The target is holo-[acyl-carrier-protein] synthase from Cyanobacteriota.

Target sequence: MIIDIQRQIYQSLSKSQAQNLGVVGQGIYLVEIDKFQMLRNILGESFEQRCFTEGERGHSFSGTRRLQFFAGRWAAKEAVVKAMERSRIPENSWLEIEIPKKATGEPSVLLTGEVKTIAQQLGIKRWLLSISHTSSYAVASAIALSS

Starting antibody Fv, with its heavy chain (HC) and light chain (LC) each numbered sequentially: VH: QVQLQESGPGLVAPSQSLSITCTVSGFSDFNTLVNWVRQPPGKGLEWLGMISYIGIENYNSALKSRLSISKDNSKSQVFLKMNSLHTDDTARYYCARLNDLERAYWGQGTTVTVSS VL: DIVLTQSPASLSASVGETVTITCRASGNAGKRLAWYQQKQGKSPQLLVYYASRLADGVPSRFSGSGSGTQYSLKINSLQPDDFGSYYCQHTGQVFTFGGGTKLEIK

Folding the sequences together gives this model.
């Protein structure tokens, strides 16, 4: 449902209208937390090491809070990839997309490596990012801006 | 609806390599784990290995030295390669999404015969 | 890798009987244990996941139980369509199948 609504909103904003607002792209992604937990259990420590930076893994969260944190960060990374168009993004570049916490507490987007280069080629200057979750889902919305 | 379909060579000579393609349709996301399972004629199921959407691979320890699994997410394809074939590698080969949740998805399987 | 030992390897029973198939794991499987049914010439079908939960569309005469290293599948009031092979499966970092149990009509 959320994915369908975002797709309808994105499609209603023509490419010309989006450029007038300074929007290069946008994405939304939903993560089912119980399935995310199952995947972590199957893939083990390699999953976190391949998908999350040391900065992201360095939190002292445990249990449910840690699970929700990583589910939200994964949703954010997927939303960023969608905003840049997945076909442009190299496979297995998840460590080049970091979702650090600002001093004010909200999440932000830090790009490195090849993903950073692609963002620069697309004219992306900054990001608007929002992450929310319930006990069952994490969702993230990412907007890439040219100014 | 997740659907899986295997495509393989049918007949392969001993000592050669086997290559099988699994085409996955319906959806592709980070939860996707594609497993390879084989079943020799009249025998049980043997898990070979798996690959995740993000590229993490795990293998049956007894077969690991002869196996590689790879993927191409843009084509929704997963590939099994098995080297140094023996006649004992004759089996029906399945790709499948296996997990301990409420659903499992299997391809129809493809038969590979290893014979001179 | 966890090794799963199923017993019995084969079992004969009549329609209407109740049967139990067991699966012993070489280490703690943590209830990450599934049961599959396979009819001759067909792909396996999921019956039970997480040791005791029924997959979609599976009749309630099937039930799974167990924890740790000991697991079982019980089939109450056997129907003609229940004859075939049954496999347990563990879902860890590697996935392992038991050796199978062939359930035949007596």
């Amino acid at each position: 449902m959320i994915i369908d609504i975002q797709r309808q909103i994105y499609q209603s904003l023509s490419k010309s209208q989006a450029q007038n607002l300074g929007v290069v792209g946008q994405g939304i992604y939903l993560v089912e937390i119980d399935k995310f937990q199952m995947l972590r259990n199957i893939l083990g420590e390699s999953f976190e090491q391949r998908c999350f930076t040391e900065g992201e893994r360095g939190h002292s969260f445990s249990g449910t809070r840690r699970l929700q944190f990583f589910a939200g960060r994964w949703a954010a990374k997927e939303a960023v990839v969608k905003a840049m168009e997945r076909s442009r993004i190299p496979e297995n570049s998840w460590l080049e997309i970091e979702i650090p916490k600002k001093a004010t507490g909200e999440p932000s987007v830090l790009l490195t490596g090849e993903v950073k280069t692609i963002a620069q080629q697309l004219g992306i200057k900054r990001w608007l990012l929002s992450i929310s979750h319930t006990s069952s889902y994490a969702v993230a919305s990412a907007i890439a801006l040219s100014s | 609806q997740v659907q899986l379909q295997e495509s393989g060579p049918g007949l392969v000579a001993p000592s050669q390599s086997l290559s099988i393609t699994c085409t996955v349709s319906g959806f592709s996301d980070f939860n996707t784990l594609v497993n390879w399972v084989r079943q020799p004629p009249g025998k049980g199921l043997e898990w070979l290995g798996m690959i995740s959407y993000i590229g993490i691979e795990n293998y049956n320890s007894a077969l690991k030295s002869r196996l590689s699994i790879s993927k191409d997410n843009s084509k929704s394809q997963v590939f099994l390669k098995m080297n140094s074939l023996h006649t004992d590698d004759t089996a029906r080969y399945y790709c499948a999404r296996l997990n301990d949740l409420e659903r499992a998805y299997w391809g129809q399987g493809t038969t590979v015969t290893v014979s001179s | 890798d966890i090794v799963l030992t199923q017993s019995p390897a084969s079992l004969s029973a009549s329609v209407g009987e109740t049967v139990t198939i067991t699966c012993r794991a070489s280490g703690n499987a943590g209830k990450r244990l599934a049961w599959y049914q396979q009819k001759q010439g067909k792909s396996p079908q999921l019956l039970v996941y997480y040791a005791s939960r029924l997959a979609d569309g599976v009749p309630s005469r099937f039930s799974g139980s167990g924890s740790g290293t000991q697991y079982s599948l019980k089939i109450n009031s056997l129907q003609p369509d229940d004859f075939g092979s049954y496999y347990c499966q563990h879902t860890g970092q590697v996935f392992t199948f038991g050796g199978g149990t062939k359930l035949e009509i007596k």

All structures and binding effects here are model predictions, so experiments could show something different.

## Variant 1: HC Leu33Glu and Asp100His

HC Leu33, in CDR-H1, rests on target Leu39 and Ile42, while HC Asp100, in CDR-H3, lies against target Met38. The sequence containing both mutations is predicted to bind far more loosely, and the starting design remains the current lead.

No reliable pose emerges. Putting a carboxylate against two aliphatic side chains is probably costly, but the histidine could contribute too.

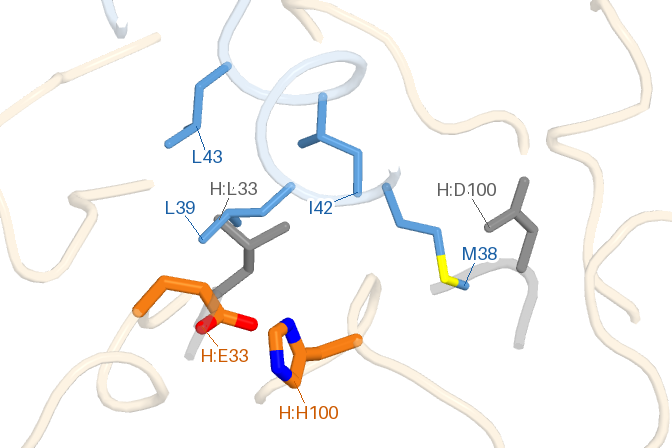
HC Leu33Glu and Asp100His near target Met38, Leu39, Ile42 and Leu43, with old side chains gray, new ones orange and target residues blue. Only one of the repeated predictions is pictured each time, with dashes for its possible hydrogen bonds; the text follows the consensus of the predictions, so the two can differ.

## Variant 2: HC Asn31Phe

HC Asn31, in CDR-H1, touches only target Lys35. Versus the current lead, the Asn31Phe variant is probably the stronger binder, and it takes over.

The ring keeps Lys35 and also reaches target Phe36 and Leu39, likely covering nonpolar helix surface that the small amide left open. HC Asp100 gains a salt bridge to target Lys35, while HC Gly55 loses a backbone hydrogen bond to target Arg50.

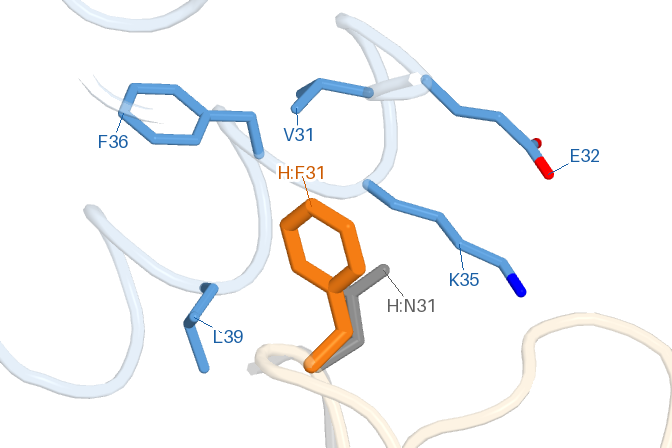
HC Asn31Phe beside target Val31, Glu32, Lys35, Phe36 and Leu39.

## Variant 3: HC Phe30Gly, Ser52Tyr and Asn99Asp

HC Phe30 sits among target Phe36, Leu39, Phe47 and Trp74. HC Ser52, in CDR-H2, meets target Leu43, and HC Asn99 grazes target Met38. These mutations leave the antibody a much weaker predicted binder and are dropped.

The complex has no dependable pose. Emptying a hydrophobic site and crowding Leu43 are both plausible causes, and neither can be separated from the added charge.

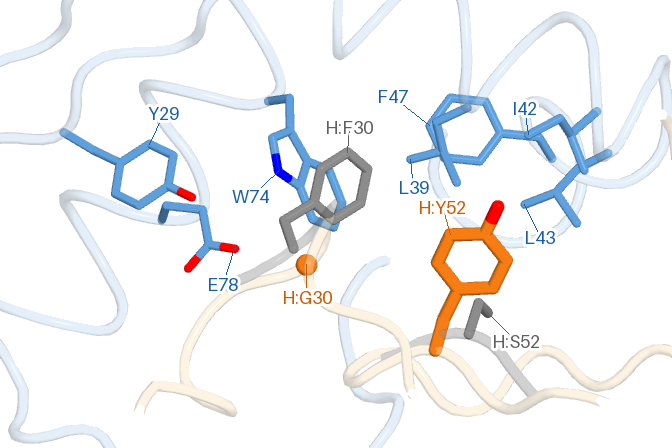
HC Phe30Gly and Ser52Tyr with target Tyr29, Leu39, Ile42, Leu43, Phe47, Trp74 and Glu78.

## Variant 4: HC Ser52Thr

Here HC Ser52, against target Leu43, changes alone. Carrying Ser52Thr, the antibody is expected to attach far less firmly, so serine stays.

Threonine still touches Leu43, and the contacts do not explain the drop. There may be little room for an extra methyl group.

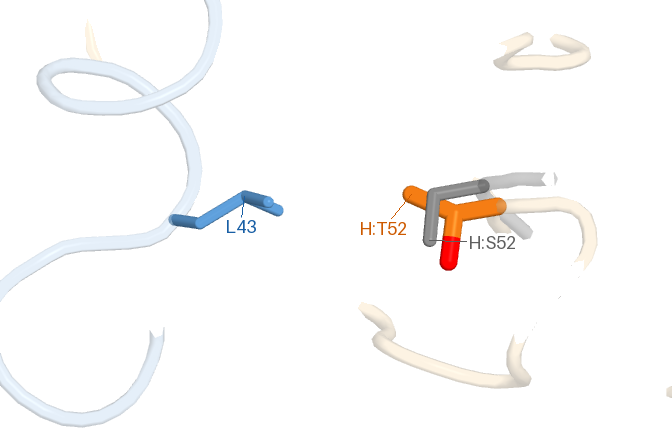
HC Ser52Thr next to target Leu43.

## Variant 5: HC Phe30Met, HC Ile56Tyr and LC Gln93Tyr

HC Phe30 occupies its hydrophobic site, HC Ile56 lies across target Leu43, Ser46, Phe47 and Arg50, and LC Gln93, in CDR-L3, touches target Ile42. With these mutations in place, predicted engagement is far worse than with the current lead, which stands.

The pose is too uncertain to read. Either tyrosine might be too bulky, but this variant cannot single out a cause.

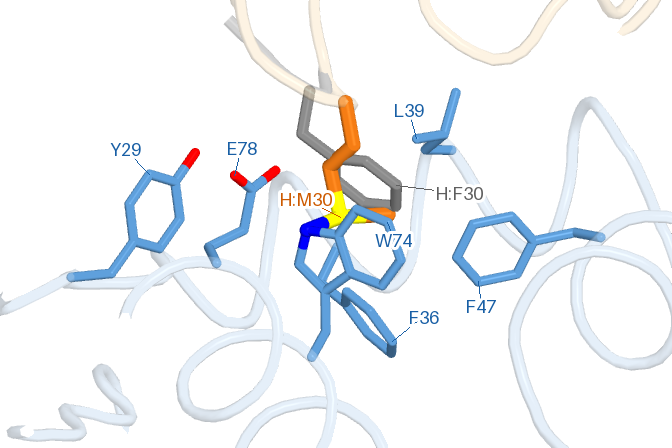
HC Phe30Met among target Tyr29, Phe36, Leu39, Phe47, Trp74 and Glu78.

## Variant 6: HC Tyr53Glu, LC Arg32Thr and LC Tyr50Arg

HC Tyr53 brushes target Arg86, LC Arg32 brushes target Met38 and Asn41, and LC Tyr50 has no consistent partner. The combination is classed as affinity-enhancing in the prediction, and all three mutations carry forward.

HC Glu53 and LC Thr32 make no lasting contact, and LC Arg50 just reaches target Asp34 and Met38. HC Asn73, in the framework, gains a hydrogen bond to target Glu91. Better charge matching around the edge may help, though these sparse contacts do not establish it.

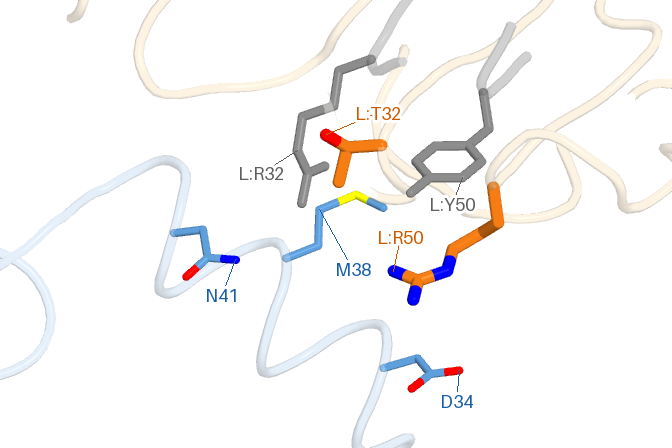
LC Arg32Thr and Tyr50Arg near target Asp34, Met38 and Asn41.

## Variant 7: HC Leu33Ser

HC Leu33 still leans on target Leu39 and Ile42. The sequence containing Leu33Ser binds more loosely in the model and is set aside.

Serine holds neither contact, and the pose shifts. HC Phe30 leaves target Leu39, HC Phe31 trades target Lys35 for Leu43, and HC Glu53 ends up near the like-charged target Glu91. Together with variant 1, this suggests that nonpolar bulk here helps seat the antibody.

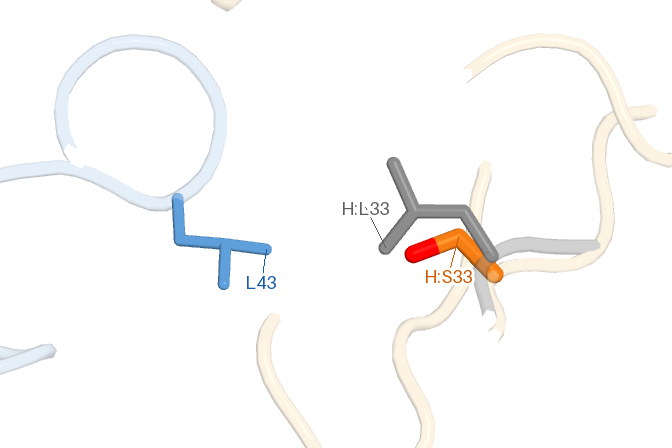
HC Leu33Ser near target Leu43, with the old binder overlaid on the new pose.

## Variant 8: HC Phe30Trp, Ile54Glu and Asn58Met

HC Phe30 contacts target Leu39, Phe47, Cys51 and Trp74. In CDR-H2, HC Ile54 packs against target Arg50 and shares a backbone hydrogen bond with it, while HC Asn58 hydrogen-bonds to the backbone of target Ile42. This variant is probably a much weaker binder than the current lead and is discarded.

HC Trp30 keeps only Trp74, HC Glu54 lies against Phe47 and Cys51, and HC Met58 touches target Leu43. Both hydrogen bonds disappear and a charge meets nonpolar surface, any of which could account for the loss.

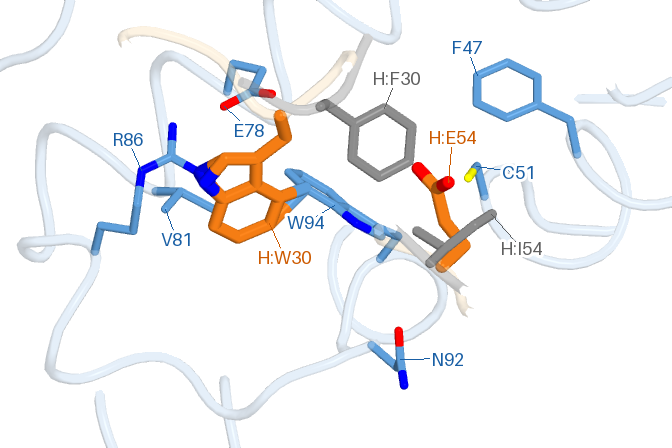
HC Phe30Trp and Ile54Glu with target Phe47, Cys51, Glu78, Val81, Arg86, Asn92 and Trp94.

## Variant 9: HC Phe31Met and Ile56Tyr

HC Phe31 covers target Lys35, Phe36 and Leu39, and HC Ile56 spans target Leu43, Ser46 and Arg50. The pair leaves the antibody a far weaker predicted binder, so neither is kept.

HC Met31 misses Phe36, HC Tyr56 retains only Leu43, and HC Asn58 loses its bond to target Ile42. Ile56Tyr also appears in variant 5, making it a suspect, although it is never tested alone.

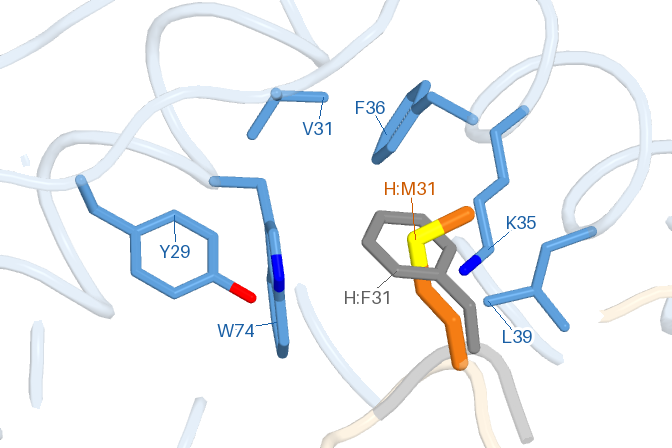
HC Phe31Met beside target Tyr29, Val31, Lys35, Phe36, Leu39 and Trp74.

## Variant 10: HC Phe30Met

HC Phe30, against target Leu39, Phe47, Cys51 and Trp74, now changes alone. Carrying Phe30Met, the antibody is expected to attach about as firmly, and the current lead is retained.

Methionine reaches target Phe36, Leu39 and Trp74, while HC Ile54 picks up target Phe47. A flexible hydrophobe apparently serves as well as the ring. That points toward the tyrosines in variant 5, although the background differs.

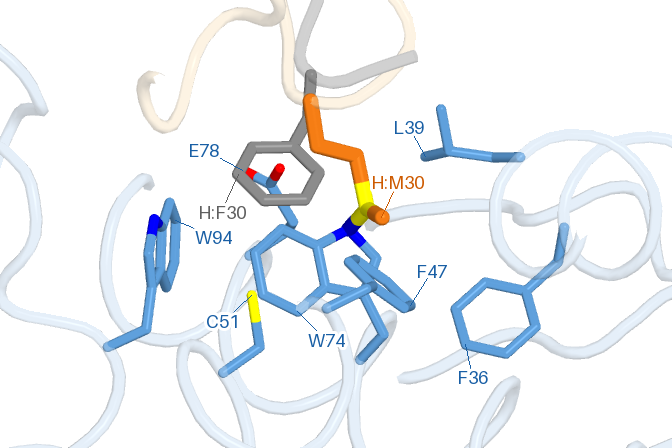
HC Phe30Met among target Phe36, Leu39, Phe47, Cys51, Trp74, Glu78 and Trp94.

## Variant 11: HC Val34Asp and Asp100Asn

HC Val34, in CDR-H1, has no regular target contact, and HC Asp100 forms a salt bridge with target Lys35. With both mutations in place, the target is predicted to be engaged better, and this becomes the current lead.

HC Asn100 hydrogen-bonds to Lys35, while HC Asp34 stays off the target. The pose shifts: HC Phe27 gains target Arg86 and Ser87, and HC Phe30 moves from target Leu39, Phe47 and Cys51 to Tyr29. The benefit may come from this reseating, but neither mutation can take sole credit.

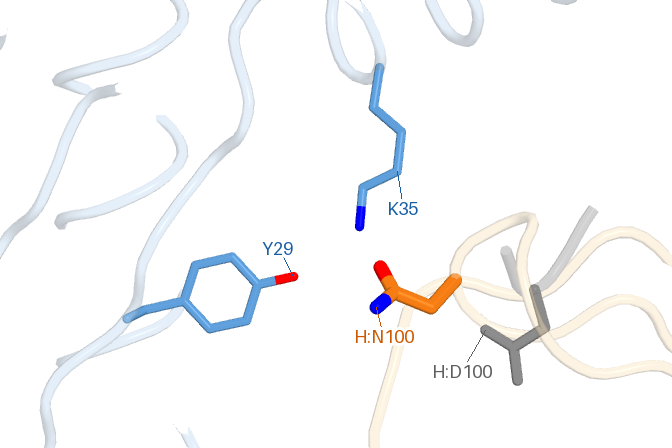
HC Asp100Asn near target Tyr29 and Lys35, with the old binder overlaid on the new pose.

## Variant 12: HC Ile54Leu

HC Ile54 nestles against target Phe47, Arg50, Cys51 and Asn92. The prediction classes Ile54Leu as affinity-reducing, so isoleucine stays.

Leucine keeps the backbone hydrogen bond to Arg50 and most of the packing, but loses Asn92. HC Asn73 also loses its hydrogen bond to target Glu91. Isoleucine's branching probably fits better beside this target loop.

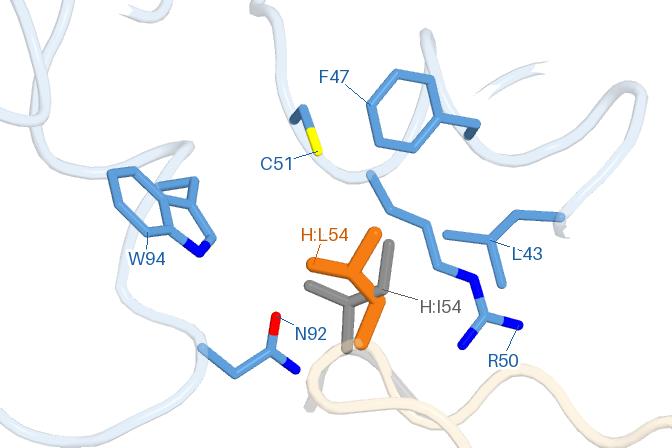
HC Ile54Leu with target Leu43, Phe47, Arg50, Cys51, Asn92 and Trp94.

## Variant 13: HC Leu101His, LC Thr32Ser and LC Phe95Leu

HC Leu101 lies along target Lys35, Met38 and Leu39, LC Thr32 now touches target Met38, and LC Phe95 rests on target Ile42. The sequence containing these mutations is modelled as binding far more loosely and is not kept.

HC His101 only skims Ile42, LC Ser32 hardly reaches Met38, and LC Leu95 loses steady contact. Each mutation thins the nonpolar packing on one helix, so the loss may be cumulative.

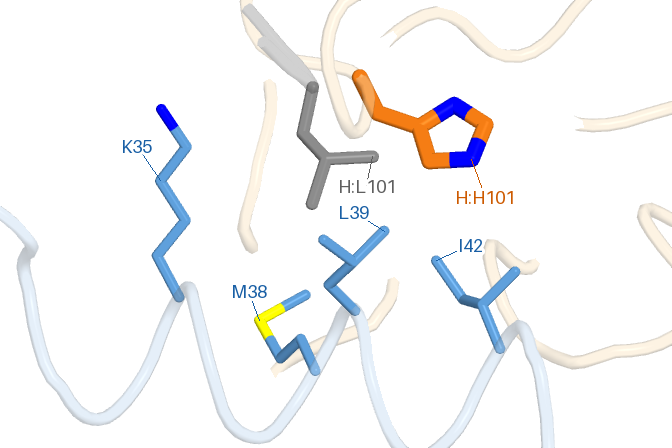
HC Leu101His near target Lys35, Met38, Leu39 and Ile42.

## Variant 14: HC Phe27Leu and Asp29Glu

HC Phe27 lies on target Arg86 and Ser87, and HC Asp29 grazes Arg86. Versus the current lead, this variant is probably an equally good binder, and the lead is unchanged.

HC Leu27 keeps only Ser87, HC Glu29 adds a backbone hydrogen bond with Arg86, and HC Asn100 loses its bond to target Lys35. The gains and losses seem to cancel.

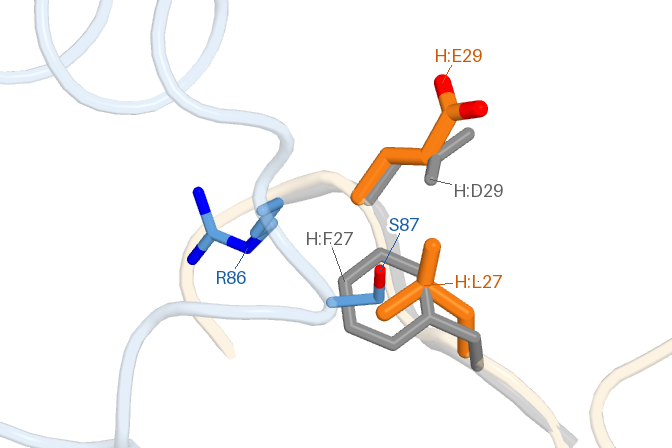
HC Phe27Leu and Asp29Glu beside target Arg86 and Ser87.

## The final design and what the target wants

The best design is variant 11, predicted to bind far better than the start. It carries HC Asn31Phe, Val34Asp, Tyr53Glu and Asp100Asn, plus LC Arg32Thr and Tyr50Arg.

Final sequences: VH: QVQLQESGPGLVAPSQSLSITCTVSGFSDFFTLDNWVRQPPGKGLEWLGMISEIGIENYNSALKSRLSISKDNSKSQVFLKMNSLHTDDTARYYCARLNNLERAYWGQGTTVTVSS VL: DIVLTQSPASLSASVGETVTITCRASGNAGKTLAWYQQKQGKSPQLLVYRASRLADGVPSRFSGSGSGTQYSLKINSLQPDDFGSYYCQHTGQVFTFGGGTKLEIK

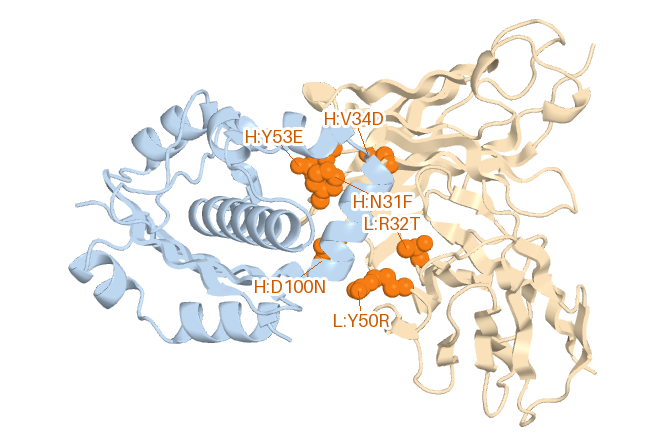
The final complex, with the target pale blue, the binder pale orange and side chains that differ from the start shown as orange spheres.

The predictions favor hydrophobic coverage of target Met38, Leu39, Ile42 and Leu43. HC Phe31, the only individually isolated gain, ends up on target Leu39, Leu43 and Trp74, supported along the helix by HC Leu33, HC Leu101 and LC Phe95. Around target Phe47 and Arg50, they favor compact, branched side chains at HC 54 and 56. HC 30 accepts phenylalanine or methionine, at least in the earlier pose.

At the rim, the modelled complex pairs complementary charges: HC Glu53 with target Arg86, HC Lys71 with target Glu91, HC Glu102 with target Lys35, and LC Arg50 and Arg53 with target Glu32. Amides at HC 58, 73 and 100 add hydrogen bonds.

The predictions argue against small polar residues at HC 33, enlarging HC Ser52, and even leucine at HC 54. On evidence from combined mutations only, they also disfavor tyrosine at HC 56 and charged or polar replacements within the hydrophobic patch.